The starting design is a 63-residue minibinder that lays two helices against a flavodoxin-like domain-containing protein from Methanosarcinales.

Target sequence: MTKAVIVYATFNGYTKKMAEAIGEGLMGAGIEVKSIIATKAKANDLDDADVVILGCPTYGHNLLYGMKRFLLEMEKADVKGKIGAAFGSYEWSGESVSKIDTTMRYRFSMDMVEPLRLMGAHPTGLKDSNEFGRKIADKIKIGGI

Starting binder: NLEALEDRAFKLEMIQDDLVDKADNSGGGMKPYYERGLKKLHPIMEKLYARIEKLKAEIAAAQ

Here is the predicted structure of the unmutated complex.
């Protein structure tokens, strides 16, 4: 069974809700999902993952420190060639998602989906998040596993 | 200084995440208690993030 791991950092709970909606979209497509908050996630949580999905809001023009620490922890993981996705919300510039996507794509050599970047904390963004989960599932089917 | 502030920010994020977990998993009676802790914690974290960004800008300007 295809397994997805979502690692997220959140400040006011919205990015957590995005992660939950993405997970629902994946599960609706028959994908097993494990969701872990970044401050508690370890490199070996990714061992069984076919898909790694990272989410973080932008705060202070940067990532939350839980996600910064997890990206360093990912250096211990073997994720090369796995499908990756980045998501998050922002109020100003949205740099966290771009930093995540760039790191996963170029430092970890992952096969990245187009990132999901939502301005604000609107309830309609949770529908977009669910659809993002379905888009990731479609990439899995095209890639064969 | 900057490293110490960043380490403090990470530790406050761990505390925040513990409070959220407790609020989500508590029975109805204890949930408001944990949510009040989060309301107190959030402005402290916001001020810390602002101090960090100000310090980063000062360091960059001095180089």
């Amino acid at each position: 069974m295809t397994k997805a791991v979502i690692v997220y950092a959140t400040f006011n709970g919205y990015t957590k809700k995005m992660a939950e909606a993405i997970g629902e979209g994946l599960m609706g497509a028959g994908i097993e999902v494990k969701s872990i908050i970044a401050t508690k996630a370890k490199a070996n949580d990714l061992d069984d993952a076919d898909v790694v999905i990272l989410g973080c809001p932008t705060y202070g023009h940067n990532l939350l420190y839980g996600m910064k620490r997890f990206l360093l922890e990912m250096e211990k993981a073997d994720v090369k060639g796995k499908i990756g996705a980045a998501f998050g919300s922002y109020e100003w510039s949205g740099e966290s998602v771009s930093k995540i996507d760039t790191t996963m794509r170029y430092r970890f050599s992952m096969d990245m989906v187009e990132p999901l970047r939502l301005m604000g904390a609107h309830p309609t963004g949770l529908k977009d998040s669910n659809e993002f989960g379905r888009k990731i599932a479609d990439k899995i089917k095209i890639g064969g596993i | 200084n900057l490293e110490a502030l960043e380490d403090r920010a990470f530790k406050l994020e761990m505390i925040q995440d513990d409070l959220v977990d407790k609020a989500d998993n508590s029975g109805g009676g204890m949930k408001p208690y944990y949510e009040r802790g989060l309301k107190k914690l959030h402005p402290i974290m916001e001020k810390l993030y602002a101090r960090i960004e100000k310090l980063k800008a000062e360091i960059a300007a001095a180089q």

All structures here are computed, and each change in binding reflects how a structure prediction model rates that variant's interface, with nothing measured.

Two aromatic residues of the target organize the site. Its Y65 is surrounded by binder residues E6, A9, F10 and E13 from helix 1 and Y49 and I52 from helix 2, while its F11 meets binder residues Q16, H42, M45, E46 and Y49. The binder's E13, Q16 and H42 also hydrogen bond to the target's backbone. Salt bridges run from binder residues D7, D18 and D24 to target residues R69, K40 and K16, respectively. Each mutant is built on the template, the best design so far, and compared with it.

## Mutant 1: positions 7 and 52

The mutations are D to Y at position 7 and I to M at position 52. In helix 1, D7 forms a salt bridge with target R69, and in helix 2, I52 rests against target Y65. Predicted binding is much weaker. The mutant cannot be placed reliably, so its contacts are unknown. Losing the charge pair is a plausible cause, but the methionine could also contribute. The starting design remains the template.

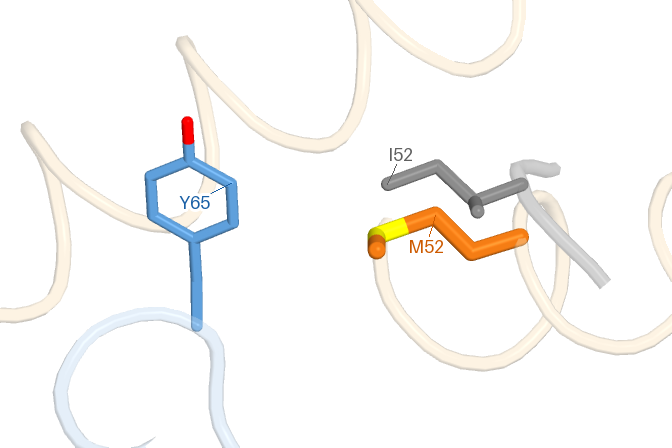
I to M at position 52 beside target Y65, with the old side chain in gray, the new one in orange and the target in blue. Each close-up shows one of several predicted models, with close polar atoms joined by dashes; only those that persist from model to model count as bonds in the text.

## Mutant 2: positions 6 and 7

E to L at position 6 comes with D to P at position 7. These helix 1 neighbors contact target Y65 and R69, respectively. The mutant is predicted to bind far worse and is dropped. No dependable bound arrangement emerges. Proline removes the salt bridge and lacks the backbone hydrogen a helix needs, which makes it a likely culprit, though its effect cannot be separated from the leucine's.

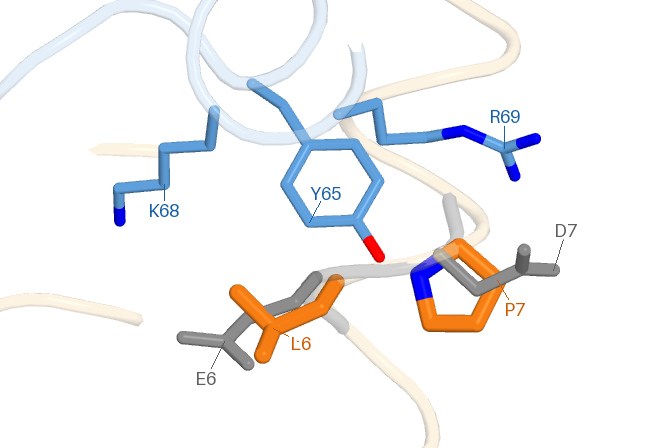
E to L at position 6 and D to P at position 7, with target Y65, K68 and R69.

## Mutant 3: position 24

D to L at position 24 replaces the aspartate late in helix 1 that pairs with target K16. Predicted binding is far weaker, and the template keeps D24. The binder's placement becomes uncertain. Leucine cannot balance a lysine's charge, so this single mutation suggests that the salt bridge helps anchor this end of the helix.

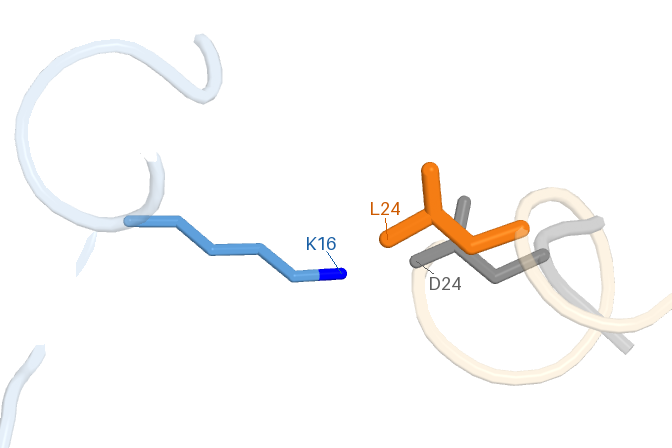
D to L at position 24, laid onto the template's pose, with target K16.

## Mutant 4: positions 20 and 46

This mutant combines V to I at position 20 with E to L at position 46. V20, in helix 1, only grazes target K16. E46, in helix 2, lies against target F11 and Y59 and hydrogen bonds to the latter. The pair is predicted to bind better, and both mutations enter the template.

I20 makes light contact with target T10, F11 and K16, while L46 keeps both aromatic contacts without the hydrogen bond. Leucine may suit the two rings better than a partly buried charge, and isoleucine may fill a little spare room. Neither can be credited alone.

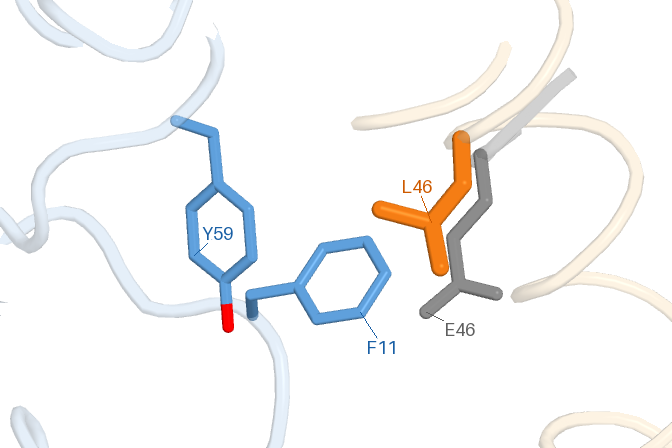
E to L at position 46, with target F11 and Y59.

## Mutant 5: positions 53 and 56

Helix 2 takes E to Y at position 53 and K to I at position 56. E53 brushes target G60, and K56 sits near another positive charge, target K68. Predicted binding is about the same, so the template stands. Y53 settles against target N62, I56 has no lasting contact, and binder E6 gains a hydrogen bond to target Y65. Added packing and relief from repulsion would both seem helpful, so the contacts do not explain the flat result.

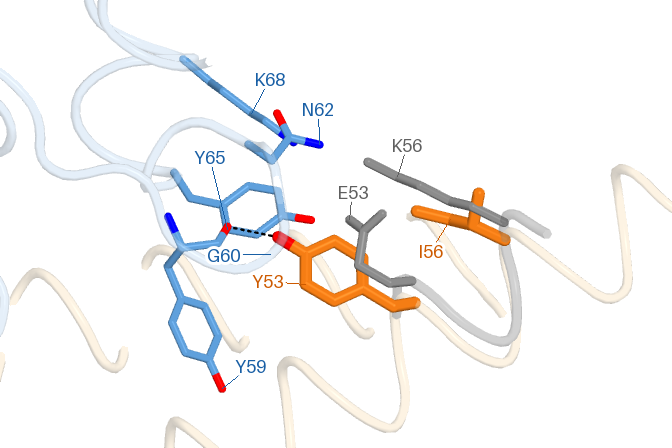
E to Y at position 53 and K to I at position 56, with target Y59, G60, N62, Y65 and K68.

## Mutant 6: position 6

E to T at position 6 shortens a helix 1 side chain that leans on target Y65. Predicted binding hardly moves, and E6 stays. Threonine touches the same tyrosine, suggesting that this contact needs neither the length nor the charge of glutamate.

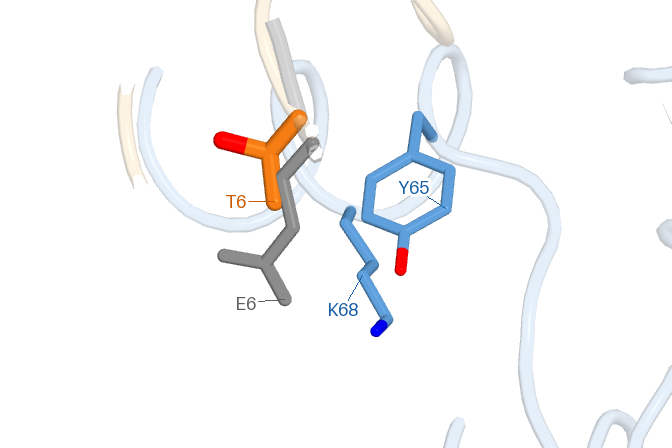
E to T at position 6, with target Y65 and K68.

## Mutant 7: position 9

The mutation is A to I at position 9, where a methyl group from helix 1 meets target Y65. This mutant is predicted to bind worse and is set aside. I9 still touches the tyrosine, and binder E6 and K56 gain hydrogen bonds to it, but binder I52 loses its contact with it. The larger side chain probably crowds the tyrosine out of its fit between the helices.

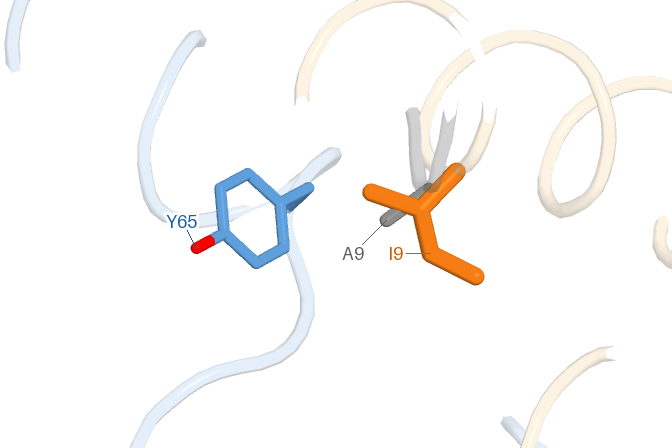
A to I at position 9, with target Y65.

## Mutant 8: position 53

E to Q at position 53 neutralizes a helix 2 residue that just reaches target G60. Predicted binding is essentially unchanged, as the template is. Q53 skims target G60 and H61, and binder E6 picks up a hydrogen bond to target Y65. Together with mutant 5, this suggests a tolerant position at the rim of the site.

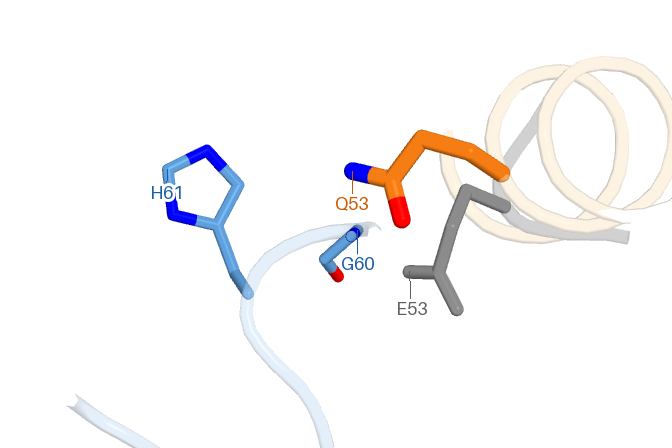
E to Q at position 53, with target G60 and H61.

## Mutant 9: position 14

M to K at position 14 puts a charge where helix 1 rests on target T39. The mutant is predicted to bind about as well as the template, which keeps M14. K14 maintains the contact, probably because its hydrocarbon stem can stand in for methionine while its charged tip stays in water.

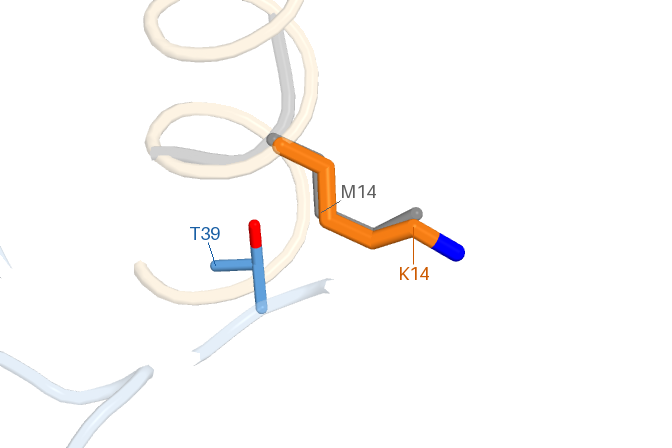
M to K at position 14, with target T39.

## Mutant 10: position 23

A to R at position 23 lengthens a helix 1 residue that has no consistent contact with the target. Predicted binding is stronger, and R23 joins I20 and L46 in the template. The arginine reaches N12 and G13 in the target loop that carries F11. A long polar side chain may engage backbone that alanine cannot reach, although such faint contact is only a partial explanation.

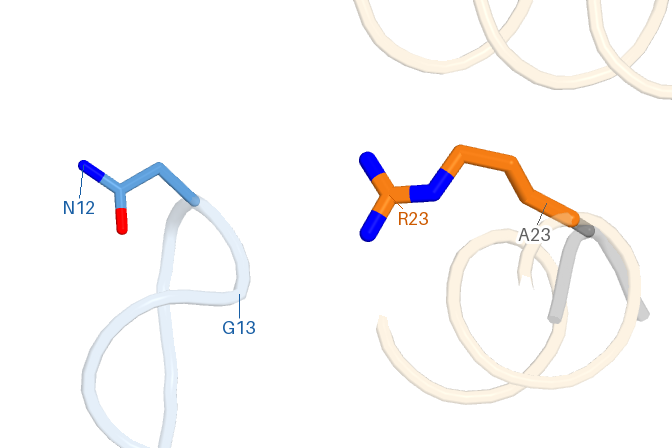
A to R at position 23, with target N12 and G13.

## Mutant 11: position 13

The mutation is E to G at position 13, midway along helix 1. E13 lies against target L64 and Y65 and hydrogen bonds to the backbone of target Y65 and G66. The mutant is predicted to bind much worse and is not kept. It has no trustworthy placement on the target. Glycine offers no side chain for packing or hydrogen bonding, and it may loosen the helix as well.

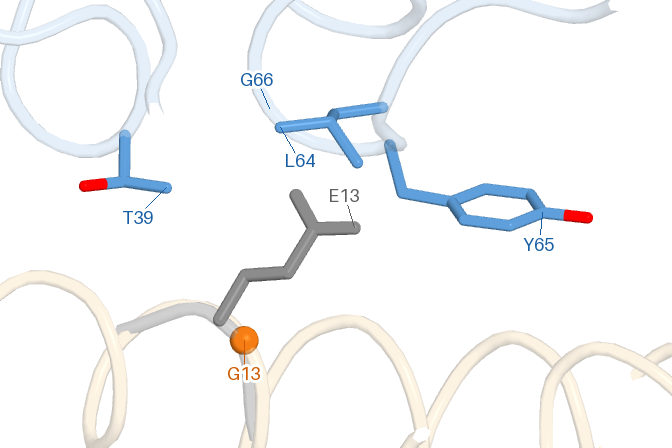
E to G at position 13, laid onto the template's pose, with target T39, L64, Y65 and G66.

## Mutant 12: position 13

E to D at position 13 keeps the carboxylate that meets the backbone of target Y65 and G66, while shortening the stem that touches target L64 and Y65. Predicted binding is weaker, so E13 stays.

D13 retains the backbone hydrogen bonds and the tyrosine contact but no longer reaches target L64. Elsewhere, binder R23 gains a hydrogen bond to the backbone of target N12, and binder E53 forms a salt bridge with target K68. These do not compensate. Glutamate's extra carbon probably lets it hydrogen bond and pack fully at once.

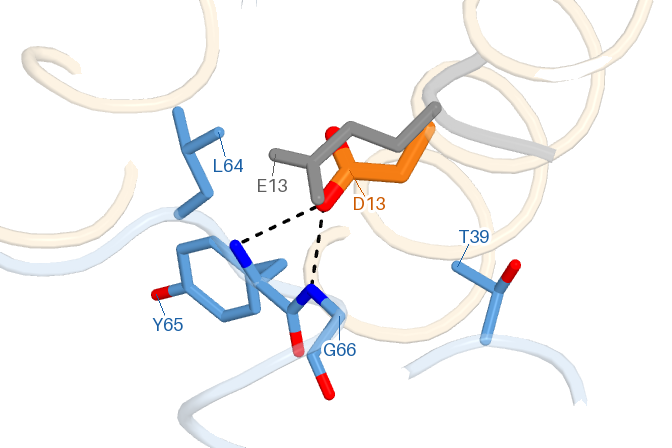
E to D at position 13, with target T39, L64, Y65 and G66.

## Mutant 13: position 54

K to R at position 54 alters a helix 2 residue with no regular partner on the target. There is no appreciable change in predicted binding, and K54 remains. Arginine finds no partner either, consistent with a conservative swap outside the interface.

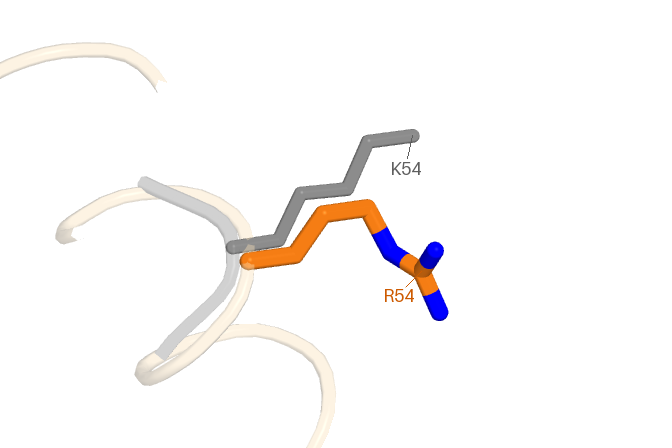
K to R at position 54, with no target residue near enough to be drawn.

## Mutant 14: position 16

Helix 1 takes Q to F at position 16. The glutamine hydrogen bonds to the backbone of target T10 and lies against target F11. Predicted binding is much weaker, and the mutation is discarded. F16 still touches target F11 but cannot make the hydrogen bond, and binder H42 loses its own bond to the backbone of target F11. The ring likely obstructs a loop whose backbone needs polar partners.

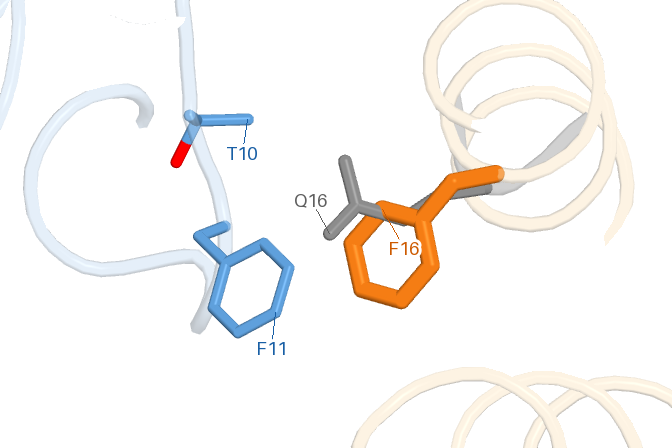
Q to F at position 16, with target T10 and F11.

## Mutant 15: position 13

E to F at position 13 puts an aromatic ring in place of the glutamate that contacts target L64, Y65 and G66. This mutant is predicted to bind far worse, leaving the template as it is. Its bound position is too uncertain to assign contacts. Read alongside glycine and aspartate, the result suggests that hydrophobic bulk cannot replace a hydrogen bond acceptor of suitable reach.

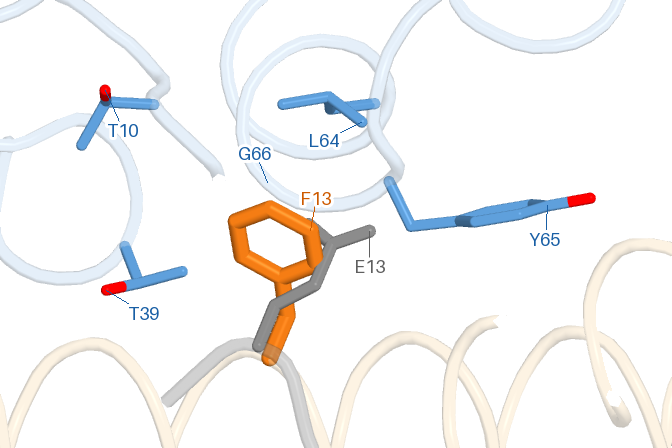
E to F at position 13, laid onto the template's pose, with target T10, T39, L64, Y65 and G66.

## Mutant 16: position 9

A to M at position 9 swaps the alanine next to target Y65 for a long, flexible side chain. Predicted binding is weaker, and A9 is retained. M9 keeps the contact, binder E6 gains a hydrogen bond to that tyrosine, and binder Y49 gains packing against target Y59. However, binder I52 parts from target Y65, while target F11 loses both its contact with binder L46 and its backbone bond to binder H42. As with isoleucine, extra volume here seems to disturb how helix 2 sits.

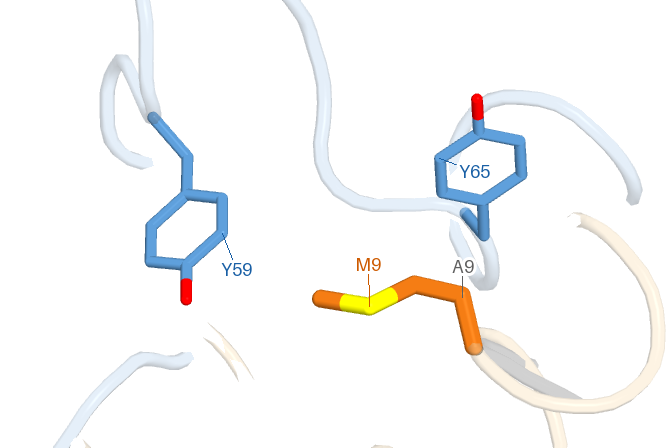
A to M at position 9, with target Y59 and Y65.

## Mutant 17: position 14

M to L at position 14 places a branched side chain where methionine meets target T39. Predicted binding holds about level, so the mutation is not carried forward. Leucine makes the same contact, as lysine does, which suggests that several aliphatic shapes serve here.

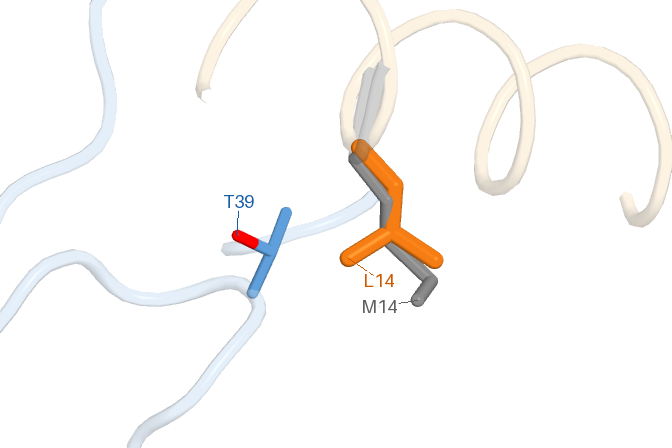
M to L at position 14, with target T39.

## Mutant 18: position 16

Q to N at position 16 shortens the amide side chain that bonds to the backbone of target T10 and rests on target F11. The mutant is predicted to bind better and becomes the template. N16 gives up that packing and hydrogen bonds to the backbone of both target residues. The shorter amide probably matches the loop's geometry more closely. This agrees with the phenylalanine mutant in suggesting that backbone bonding matters more here than contact with the ring.

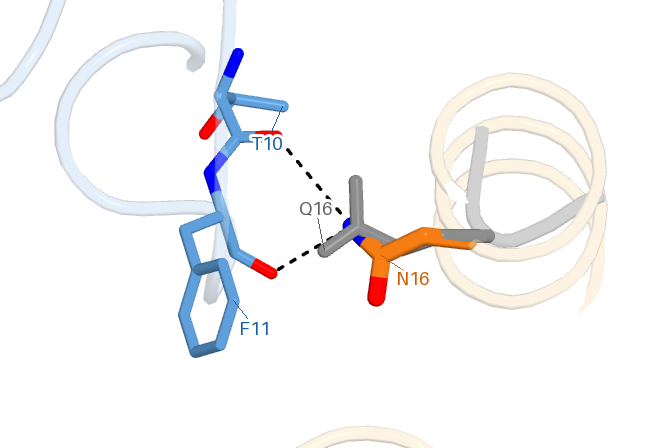
Q to N at position 16, with target T10 and F11.

## The resulting design

The best design is mutant 18: NLEALEDRAFKLEMINDDLIDKRDNSGGGMKPYYERGLKKLHPIMLKLYARIEKLKAEIAAAQ

It carries Q to N at position 16, V to I at position 20, A to R at position 23 and E to L at position 46. Its predicted binding is far stronger than the starting design's, and its interface is modelled with confidence. Here binder I20 lies against target N12 and G13, and binder R23 hydrogen bonds to the backbone of target N12. All the retained mutations thus touch the target loop running from T10 to G13.

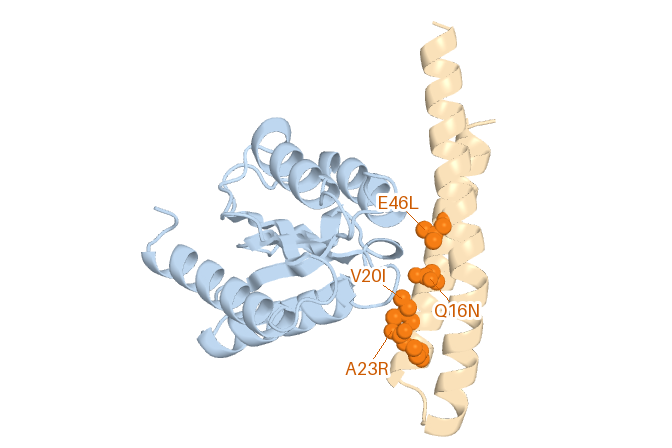
The final complex, with the target in pale blue, the binder in pale orange and the side chains that differ from the start as orange spheres.

## What the target wants

Along the target's F11 loop, the predictions favor polar partners for the backbone: a short amide at binder position 16, arginine at 23 and, as modelled, histidine at 42. They favor largely nonpolar surroundings for the ring itself, supplied by binder M45, L46 and Y49, with I20 further along the loop. The evidence for I20 and L46 applies to them as a pair.

Around target Y65, the predictions favor a full-length glutamate at binder position 13 and a small residue at 9, with binder F10, Y49 and I52 completing the enclosure. They also favor an acid at position 24 facing target K16 and, less certainly, one at 7 facing target R69. Binder F10, H42, M45 and Y49 are never varied, nor is D17, which bonds to target T39, so their roles rest on modelled contacts alone.

Binder positions 14, 53, 54 and 56 tolerate the mutations tried, and position 6 accepts threonine. The predictions argue against adding bulk at 9, shortening the glutamate at 13, replacing the backbone-binding groups at 13 or 16 with aromatic rings, removing the acid at 24 and, probably, putting proline into helix 1.